Mutational analysis of a nanobody designed against a FeoA family protein

The target was a FeoA family protein from Eubacteriales, or possibly one domain of it. FeoA proteins are small components of bacterial ferrous iron uptake systems.

Target sequence: MLILKTLTDIPVKNTATVEDLLFNGNLRERMLALGVTRGASIKVVRKGPKGNLTIYNIRGTKIALRSEESNLIIVSDN

Starting nanobody sequence: EVQLVESGGGVVQPGGSLRLSCVASRIDFSLSWMAWYRQTPGNQRDWLATINNTGSTYYADSVKGRFTVSRDNAKNTVYLQMNSLRPEDTALYYCRDLYRDYWGQGTLVTVSS

In silico complex, binder last:
């Protein structure tokens, strides 16, 4: 059985698989366009310098997300 | 074989309140992440609120402060308390088990004078 977590729960250097997005409207479309789609593998690369951003690798592209966004991306551990 | 049954919908005036219930059967409810969605004709379902297996809650901005999701694991039930209802809250409301992607049949809420 897969255990669900938020993306913010995944430690630096670890990967997770996207299971769901708790977004509506334009923000949902933006996340989908960034490649945050069900089944996508996300690696947590590092914390940003201000501490409110985390750098992720999604489908080979690095993106920065705030904790407010990462808390709404539901994932499972690999 | 999993069943989710929503209830509690009805007609209320603007500013009113309703409490929706969703009873789940044949799932491991204590481990589930449960969510509420709503849908108006011709549109996709909108996510409203989620409650995880440990009781943490998440809300869409459109309902934050007005809606409260809660759960009673002994009754295999998730609730949506809806306060300060507006005409734009008129919709068919669904509950969902996020992991297995099961949905209920929906309960209709109409906010109208």
């Amino acid at each position: 059985m897969l255990i669900l977590k938020t993306l913010t729960d995944i430690p630096v250097k670890n990967t997770a698989t996207v299971e769901d997005l708790l977004f509506n409207g334009n923000l949902r479309e933006r996340m989908l366009a960034l490649g945050v789609t069900r089944g996508a593998s996300i690696k947590v690369v590092r914390k940003g310098p201000k501490g409110n951003l985390t750098i992720y690798n999604i489908r080979g592209t690095k993106i920065a997300l705030r904790s407010e966004e990462s808390n709404l991306i539901i994932v499972s551990d690999n | 074989e999993v069943q989710l049954v929503e209830s509690g919908g009805g007609v209320v005036q603007p500013g009113g309140s309703l409490r929706l219930s969703c009873v789940a059967s044949r799932i491991d409810f204590s481990l589930s992440w449960m969510a509420w969605y709503r849908q108006t004709p011709g549109n996709q379902r909108d996510w409203l609120a989620t409650i995880n297996n440990t009781g943490s809650t998440y809300y869409a901005d459109s309902v934050k402060g007005r809606f409260t999701v809660s759960r009673d694991n002994a009754k295999n039930t998730v609730y949506l308390q809806m306060n300060s209802l507006r005409p734009e809250d008129t919709a068919l409301y669904y509950c969902r088990d996020l992991y297995r992607d099961y949905w209920g049949q929906g309960t209709l809420v109409t906010v109208s004078s």

The site comprised the target's N-terminal loop (Met1 to Thr6), strand residues Asp20 and Ile74, loop residues Leu22, Asn24 and Arg38, and helical Asn71 and Leu72. Residues were numbered sequentially along each chain, not by an antibody scheme. All structures were computed, and every outcome was judged from those predicted interfaces rather than measured. Each variant was built on the best design so far and compared with it.

The first variant changed the nanobody's Asn52 to Lys in CDR2 and Tyr99 to Arg in CDR3. Asn52 had made no lasting contact, while Tyr99 had rested against the target's Leu2 and Leu4. Modelled together, the mutations appeared to enhance binding, and both were carried forward. Lys52 grazed the target's Thr6 and Asp9, and Arg99 lay against Leu4. The nanobody's Asp101 gained a salt bridge to the target's Arg38, while its Tyr58 lost contact with Thr6. The new bridge may have helped, but this variant alone could not apportion credit between the mutations.

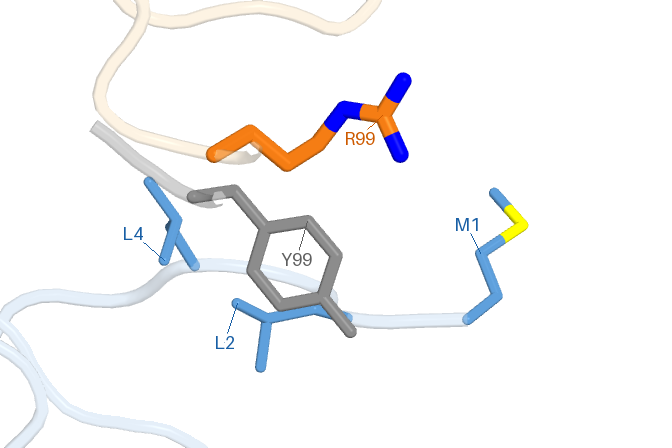
Tyr99 to Arg beside the target's Met1, Leu2 and Leu4, with the old side chain gray, the new one orange and target residues blue. Dashes in these pictures mark polar contacts in a single prediction; some don't hold up in repeat predictions, and the text doesn't count them.

The next variant returned Arg99, which touched the target's Leu4, to Tyr while keeping Lys52. With this reversal, the nanobody was predicted to bind far worse. Tyr99 settled against Met1, and the Asp101 bridge to Arg38 disappeared. This isolated Arg99 as important, perhaps partly because it helped arrange CDR3 for that bridge.

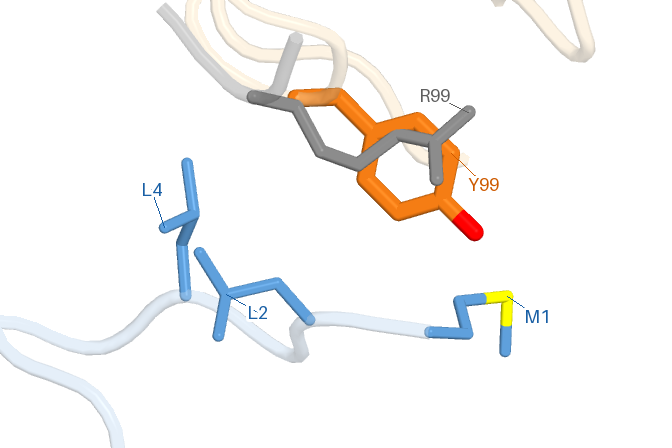
Arg99 to Tyr, with the target's Met1, Leu2 and Leu4.

Arg99 to Trp placed a larger ring at the same position beside Leu4. The mutation weakened predicted binding. Trp99 spread across the target's Met1, Leu2 and Ile3, but the Asp101 bridge was again lost. Broader hydrophobic contact apparently could not replace what arginine provided.

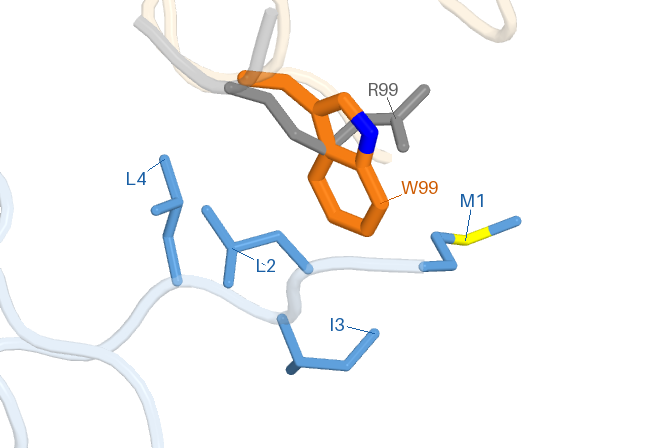
Arg99 to Trp, with the target's Met1, Leu2, Ile3 and Leu4.

Ser56 to Gly removed a CDR2 side chain that had no persistent contact with the target. In this variant, predicted binding was stronger than in the best design so far, and Gly56 was retained. Glycine made no lasting contact either, so the contacts did not explain the gain. Its greater backbone freedom may have suited the CDR2 turn.

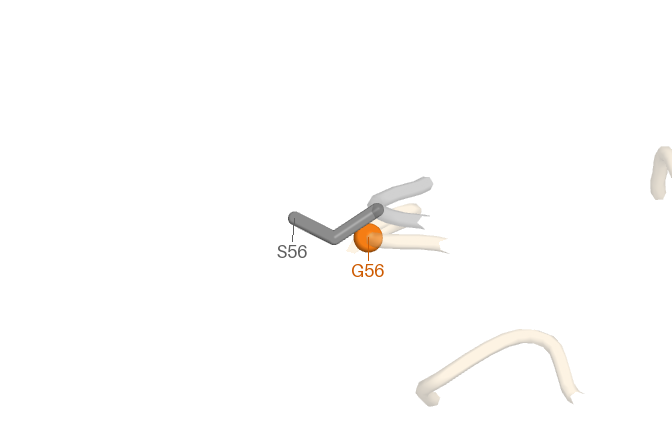
Ser56 to Gly, with no target residue close enough to be drawn.

Thr50 to Ser in CDR2 was then combined with Arg99 to Lys. Thr50 had leaned on the target's Leu22, while Arg99 now touched Leu2 and Leu4 and hydrogen bonded to the Leu2 backbone. With both mutations in place, the nanobody was predicted to underperform by a wide margin. Lys99 kept arginine's contacts, but Ser50 only brushed Leu22, and the nanobody's Leu31 lost its packing against Met1. Although both substitutions were conservative, the pair was costly, and neither could be blamed individually.

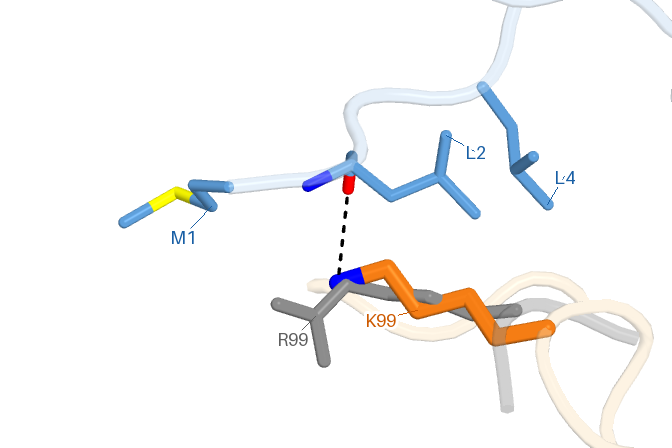
Arg99 to Lys, with the target's Met1, Leu2 and Leu4.

Tyr58 to Leu altered a CDR2 residue that lay against the target's Thr6, Asn71 and Leu72. The modelled change appeared to enhance binding, and Leu58 joined Lys52, Gly56 and Arg99 in the design. Leucine made only light contact with Leu22, Asn71 and Leu72, and Thr50 drew back from Leu22. More contact was therefore not the explanation. A smaller aliphatic side chain may simply have fitted more comfortably near the two target leucines.

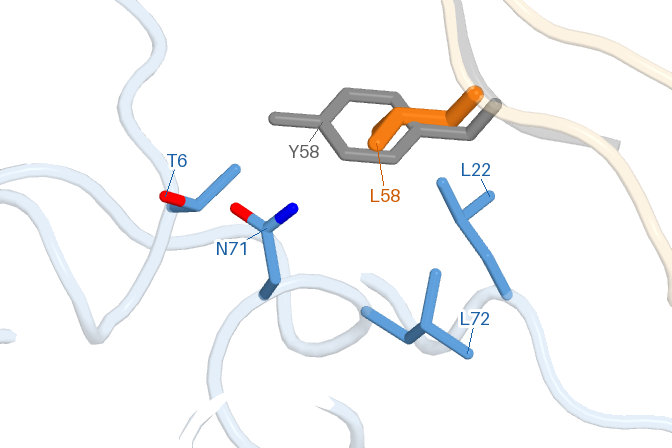
Tyr58 to Leu, with the target's Thr6, Leu22, Asn71 and Leu72.

Another variant paired Trp33 to Leu in CDR1 with Arg99 to Trp. Trp33 had covered the target's Leu4, Lys5, Thr6 and Ile74, and Arg99 had hydrogen bonded to the Leu2 backbone. So altered, the nanobody was expected to bind far worse. Both new residues touched only Leu4, and the Asp101 bridge was lost, although Lys52 gained a salt bridge to the target's Asp9. Trp99 had already been unfavorable alone, so the contribution of Leu33 could not be read from this pair.

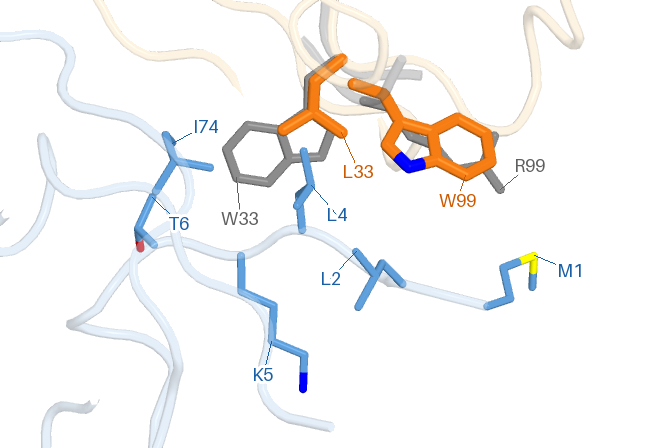
Trp33 to Leu and Arg99 to Trp, with the target's Met1, Leu2, Leu4, Lys5, Thr6 and Ile74.

Leu98 to Asp introduced a charge into CDR3 where leucine had loosely touched the target's Leu4, Asp20, Leu22 and Ile74. The mutation greatly weakened predicted binding. Asp98 contacted only Leu4. The nanobody's Arg96 lost its salt bridge to Asp20, where its Arg100 took over, and the Asp101 bridge to Arg38 also broke. A carboxylate was probably ill suited to a largely hydrophobic patch that already contained an acid.

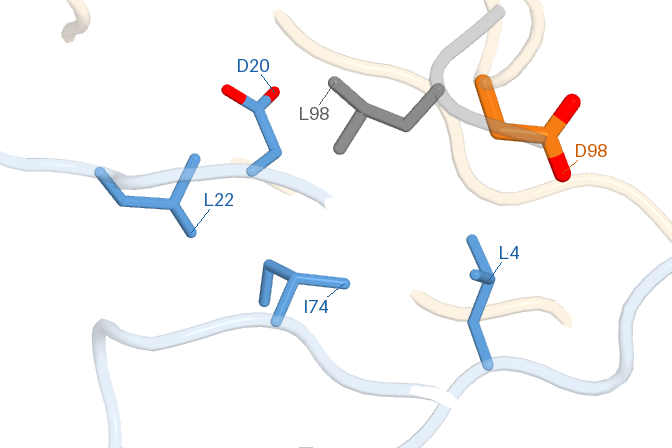
Leu98 to Asp, with the target's Leu4, Asp20, Leu22 and Ile74.

Arg99 to Glu reversed the charge of the residue bonded to the target's Leu2 backbone. In this variant, the modelled association was weaker than in the best design so far. Glu99 rested on Leu4 without that hydrogen bond, consistent with a carboxylate being unable to donate one. No loss of the Asp101 bridge was seen, suggesting that arginine mattered for more than supporting it.

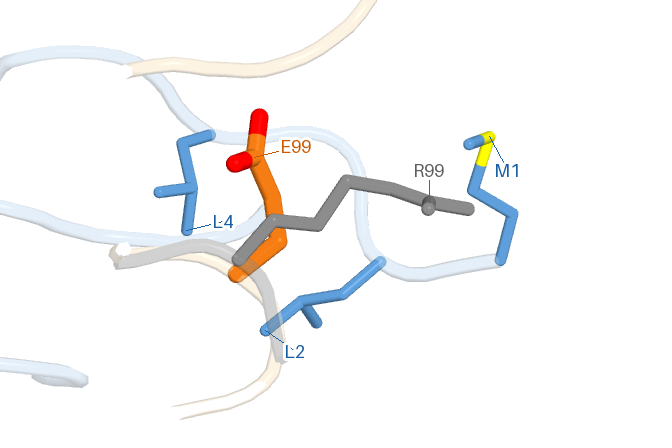
Arg99 to Glu, with the target's Met1, Leu2 and Leu4.

Leu31 to Val shortened a CDR1 residue that just reached the target's Met1. With valine in place, the nanobody roughly matched the best design so far in predicted binding, and the mutation was not adopted. Val31 had no steady partner, which suggested that the glancing contact with Met1 contributed little.

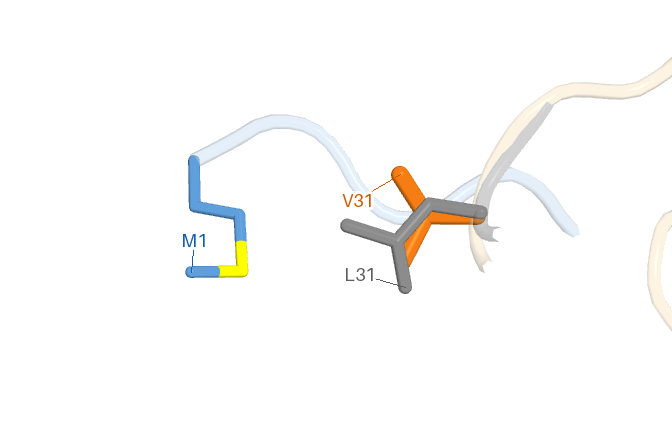
Leu31 to Val, with the target's Met1.

Trp33 to Leu was next modelled alone, replacing the ring that spanned the target's Leu4, Lys5, Thr6 and Ile74. It appeared to impair binding severely. Leu33 retained only Leu4, and the Asp101 bridge was lost. Lys52 gained packing and a hydrogen bond with Thr6, as well as a salt bridge to Asp9, but these did not compensate. The broad indole ring was probably needed to join the target's N-terminal loop and Ile74 in one contact surface.

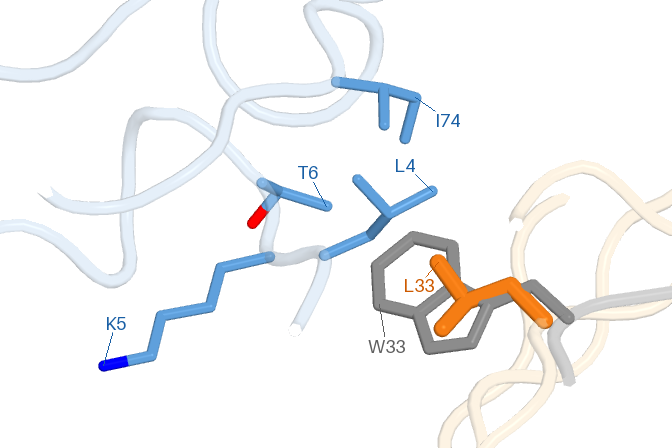
Trp33 to Leu, with the target's Leu4, Lys5, Thr6 and Ile74.

Leu58 to His restored a ring where leucine had skimmed the target's Leu22, Asn71 and Leu72. With this mutation, the nanobody was predicted to bind worse. His58 sat more firmly against Asn71 and Leu72, and Thr50 regained its packing with Leu22. Like tyrosine, histidine made closer contact than leucine yet fared worse, suggesting that a rigid ring bearing polar atoms suited this spot less well.

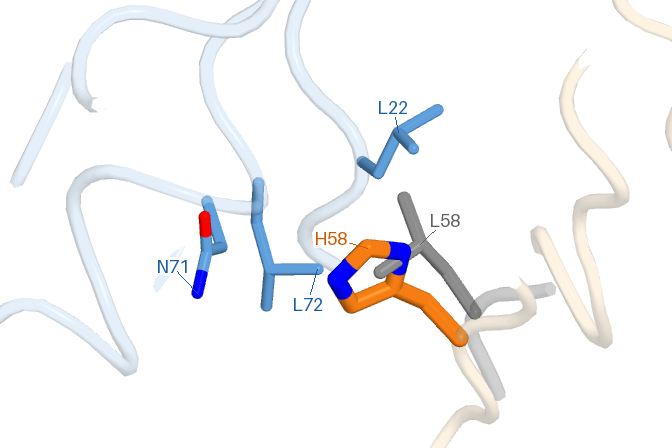
Leu58 to His, with the target's Leu22, Asn71 and Leu72.

Leu98 to Thr put a short polar residue in place of the leucine lying lightly over the target's Leu4, Asp20, Leu22 and Ile74. The substitution weakened predicted binding. Thr98 pressed against Leu4, Asp20 and Ile74 but did not reach Leu22. Its shorter reach, or the cost of burying a hydroxyl, may have outweighed the closer packing.

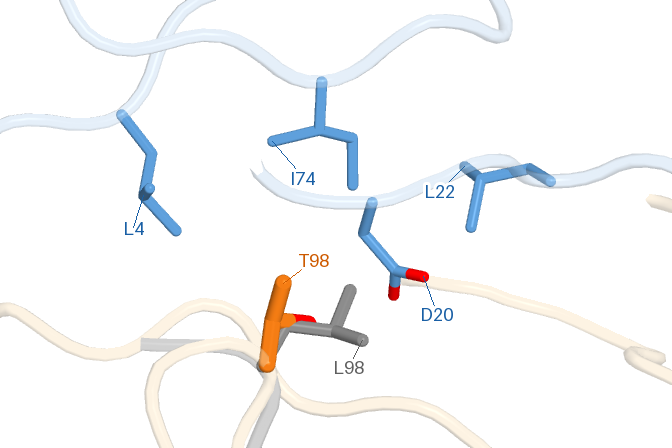
Leu98 to Thr, with the target's Leu4, Asp20, Leu22 and Ile74.

Leu58 to Gly removed the side chain near the target's Leu22, Asn71 and Leu72. Computed binding in this variant was weaker than in the best design so far. Gly58 made no stable contact, although Thr50 closed onto Leu22 and Leu98 onto Ile74. The earlier advantage of leucine thus seemed to involve some nonpolar coverage, and not merely the removal of tyrosine's bulk.

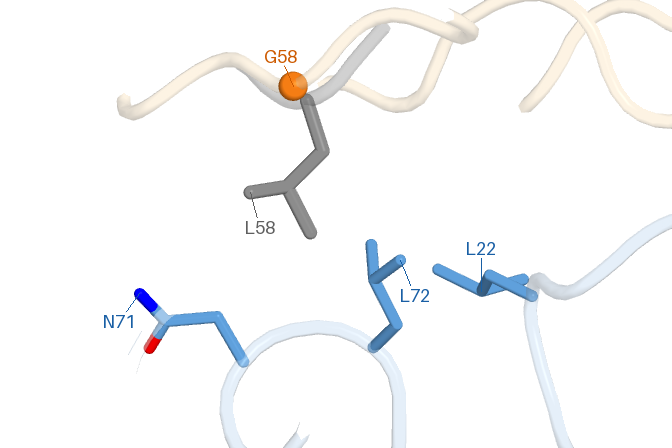
Leu58 to Gly, with the target's Leu22, Asn71 and Leu72.

Arg96 to Asn was combined with Leu98 to Phe in CDR3. Arg96 had formed a salt bridge with the target's Asp20 while lying close to the like-charged Arg38, and Leu98 had grazed Leu4, Asp20, Leu22 and Ile74. With this pair in place, the nanobody was predicted to underperform the best design so far. Asn96 made no lasting contact, and Phe98 lay against Leu2, Leu4 and Glu19. The nanobody's Phe98 and Arg99 formed backbone hydrogen bonds with Arg38, while its Arg100 bridged to Asp20 and bonded to the target's Leu21 backbone. The Asp101 bridge was lost. CDR3 had apparently adopted a less favorable arrangement, for which neither mutation could be singled out.

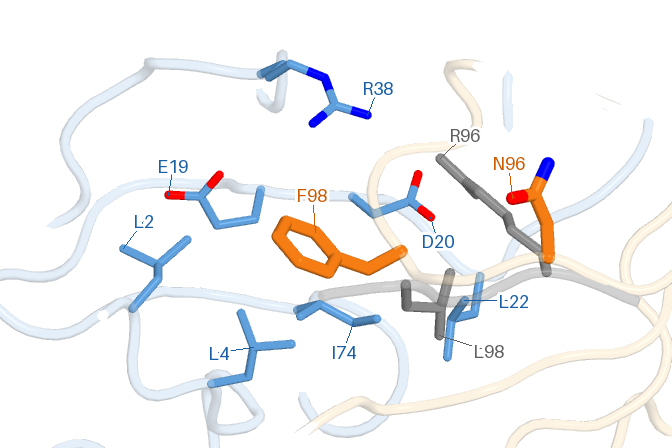
Arg96 to Asn and Leu98 to Phe, with the target's Leu2, Leu4, Glu19, Asp20, Leu22, Arg38 and Ile74.

Leu98 to Asn was paired with Arg99 to Ala, changing both the leucine over the Leu4 and Ile74 patch and the arginine bonded to the Leu2 backbone. In the model, the combination appeared to impair binding. Asn98 hydrogen bonded to the target's Asp20 and touched Ile74, while Ala99 touched Leu4. The new bond seemingly did not offset losing the Leu2 hydrogen bond and the Asp101 bridge, although the mutations were not tested separately.

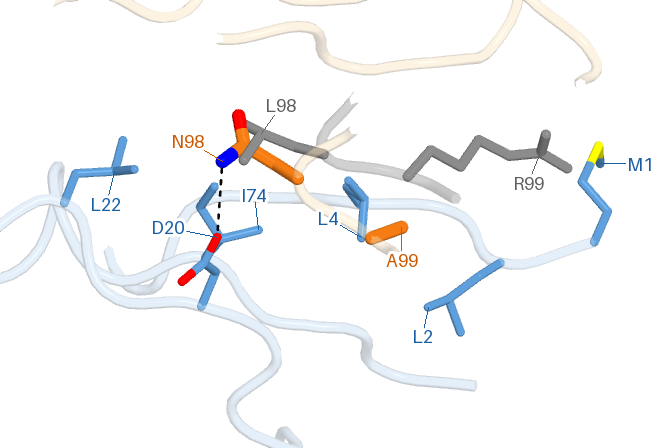
Leu98 to Asn and Arg99 to Ala, with the target's Met1, Leu2, Leu4, Asp20, Leu22 and Ile74.

Leu98 to Met offered an unbranched side chain to the patch of Leu4, Asp20, Leu22 and Ile74 that leucine had brushed. The resulting nanobody was predicted to bind about equally well, and leucine was kept. Met98 rested against the target's Asp20 and Leu22, with no salt bridge lost. Nonpolar character and similar size seemed to matter more here than exact shape.

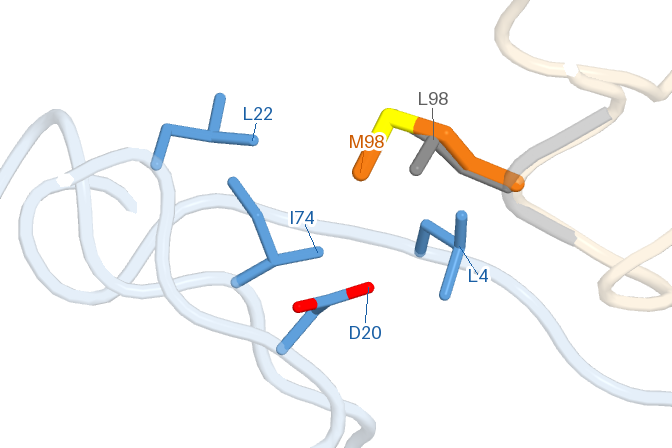
Leu98 to Met, with the target's Leu4, Asp20, Leu22 and Ile74.

Thr50 to Pro changed a residue that by now made only faint contact with the target's Leu22. The mutation sharply weakened predicted binding. Pro50 sat against Leu22, and the nanobody's framework Trp47 gained contacts with the target's Phe23 and Asn24 and a hydrogen bond to the Leu22 backbone. These gains did not explain the result. Proline, which lacks a backbone amide hydrogen, may have strained the strand leading into CDR2.

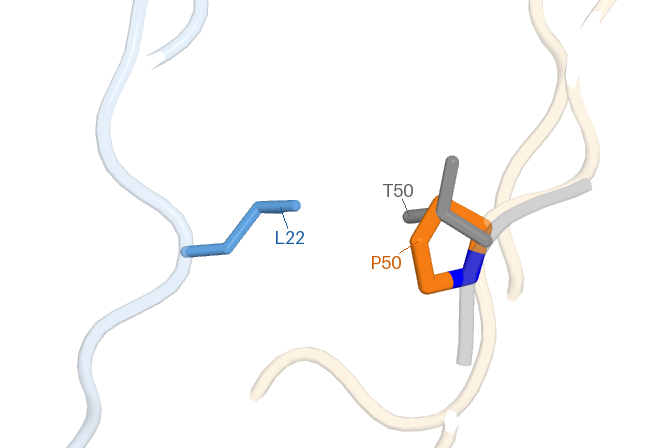
Thr50 to Pro, with the target's Leu22.

Thr50 to Ile kept the branched shape of the residue grazing Leu22 but made it larger and nonpolar. In this variant, predicted binding was weaker than in the best design so far. Ile50 packed more closely against the target's Leu22, again without benefit. The position may have depended on threonine's particular size and hydroxyl, though the contacts did not establish this.

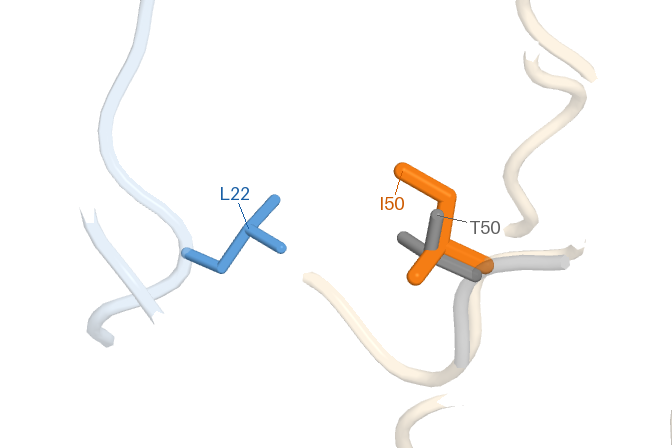
Thr50 to Ile, with the target's Leu22.

The best design overall carried Asn52 to Lys, Ser56 to Gly, Tyr58 to Leu and Tyr99 to Arg. It was predicted to bind far better than the starting nanobody, and its interface was modelled with confidence.

Final nanobody sequence: EVQLVESGGGVVQPGGSLRLSCVASRIDFSLSWMAWYRQTPGNQRDWLATIKNTGGTLYADSVKGRFTVSRDNAKNTVYLQMNSLRPEDTALYYCRDLRRDYWGQGTLVTVSS

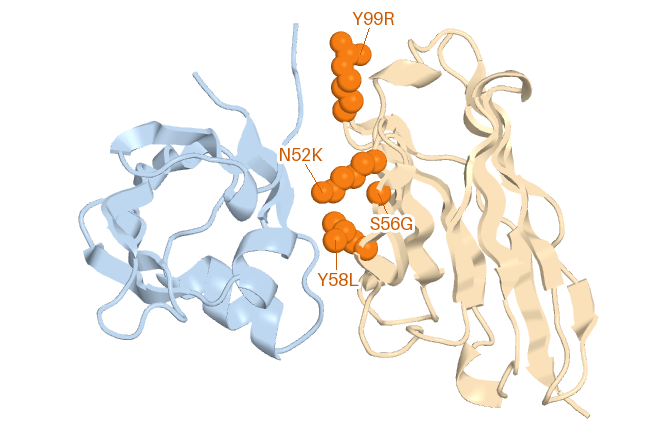
The final complex, with the target pale blue, the nanobody pale orange and the side chains that differ from the start shown as orange spheres.

Taken together, the predictions favored a broad aromatic residue, Trp33, over the target's Leu4, Lys5, Thr6 and Ile74. In CDR3 they favored Arg99, which hydrogen bonded to the Leu2 backbone, within a loop that paired Arg96 with the target's Asp20 and Asp101 with its Arg38. The framework completed the interface, with Asp46 against the target's Asn24 and Trp47 against Leu22 and Leu72 while making a backbone hydrogen bond to Asn24. Asp46, Trp47 and Asp101 were never mutated, and Lys52 was never tested alone, so their individual value remained uncertain.

Around these anchors, the models preferred medium-sized nonpolar side chains, Leu or Met at nanobody position 98 and Leu at 58, together with Thr at 50 and Gly at 56. They disfavored shrinking Trp33, placing aromatic or acidic residues at 99, acidic or short polar residues at 98, polar rings or glycine at 58, and proline or isoleucine at 50. Added contacts alone were a poor guide to predicted binding, and every variant that broke the bridge between Asp101 and the target's Arg38 fared worse.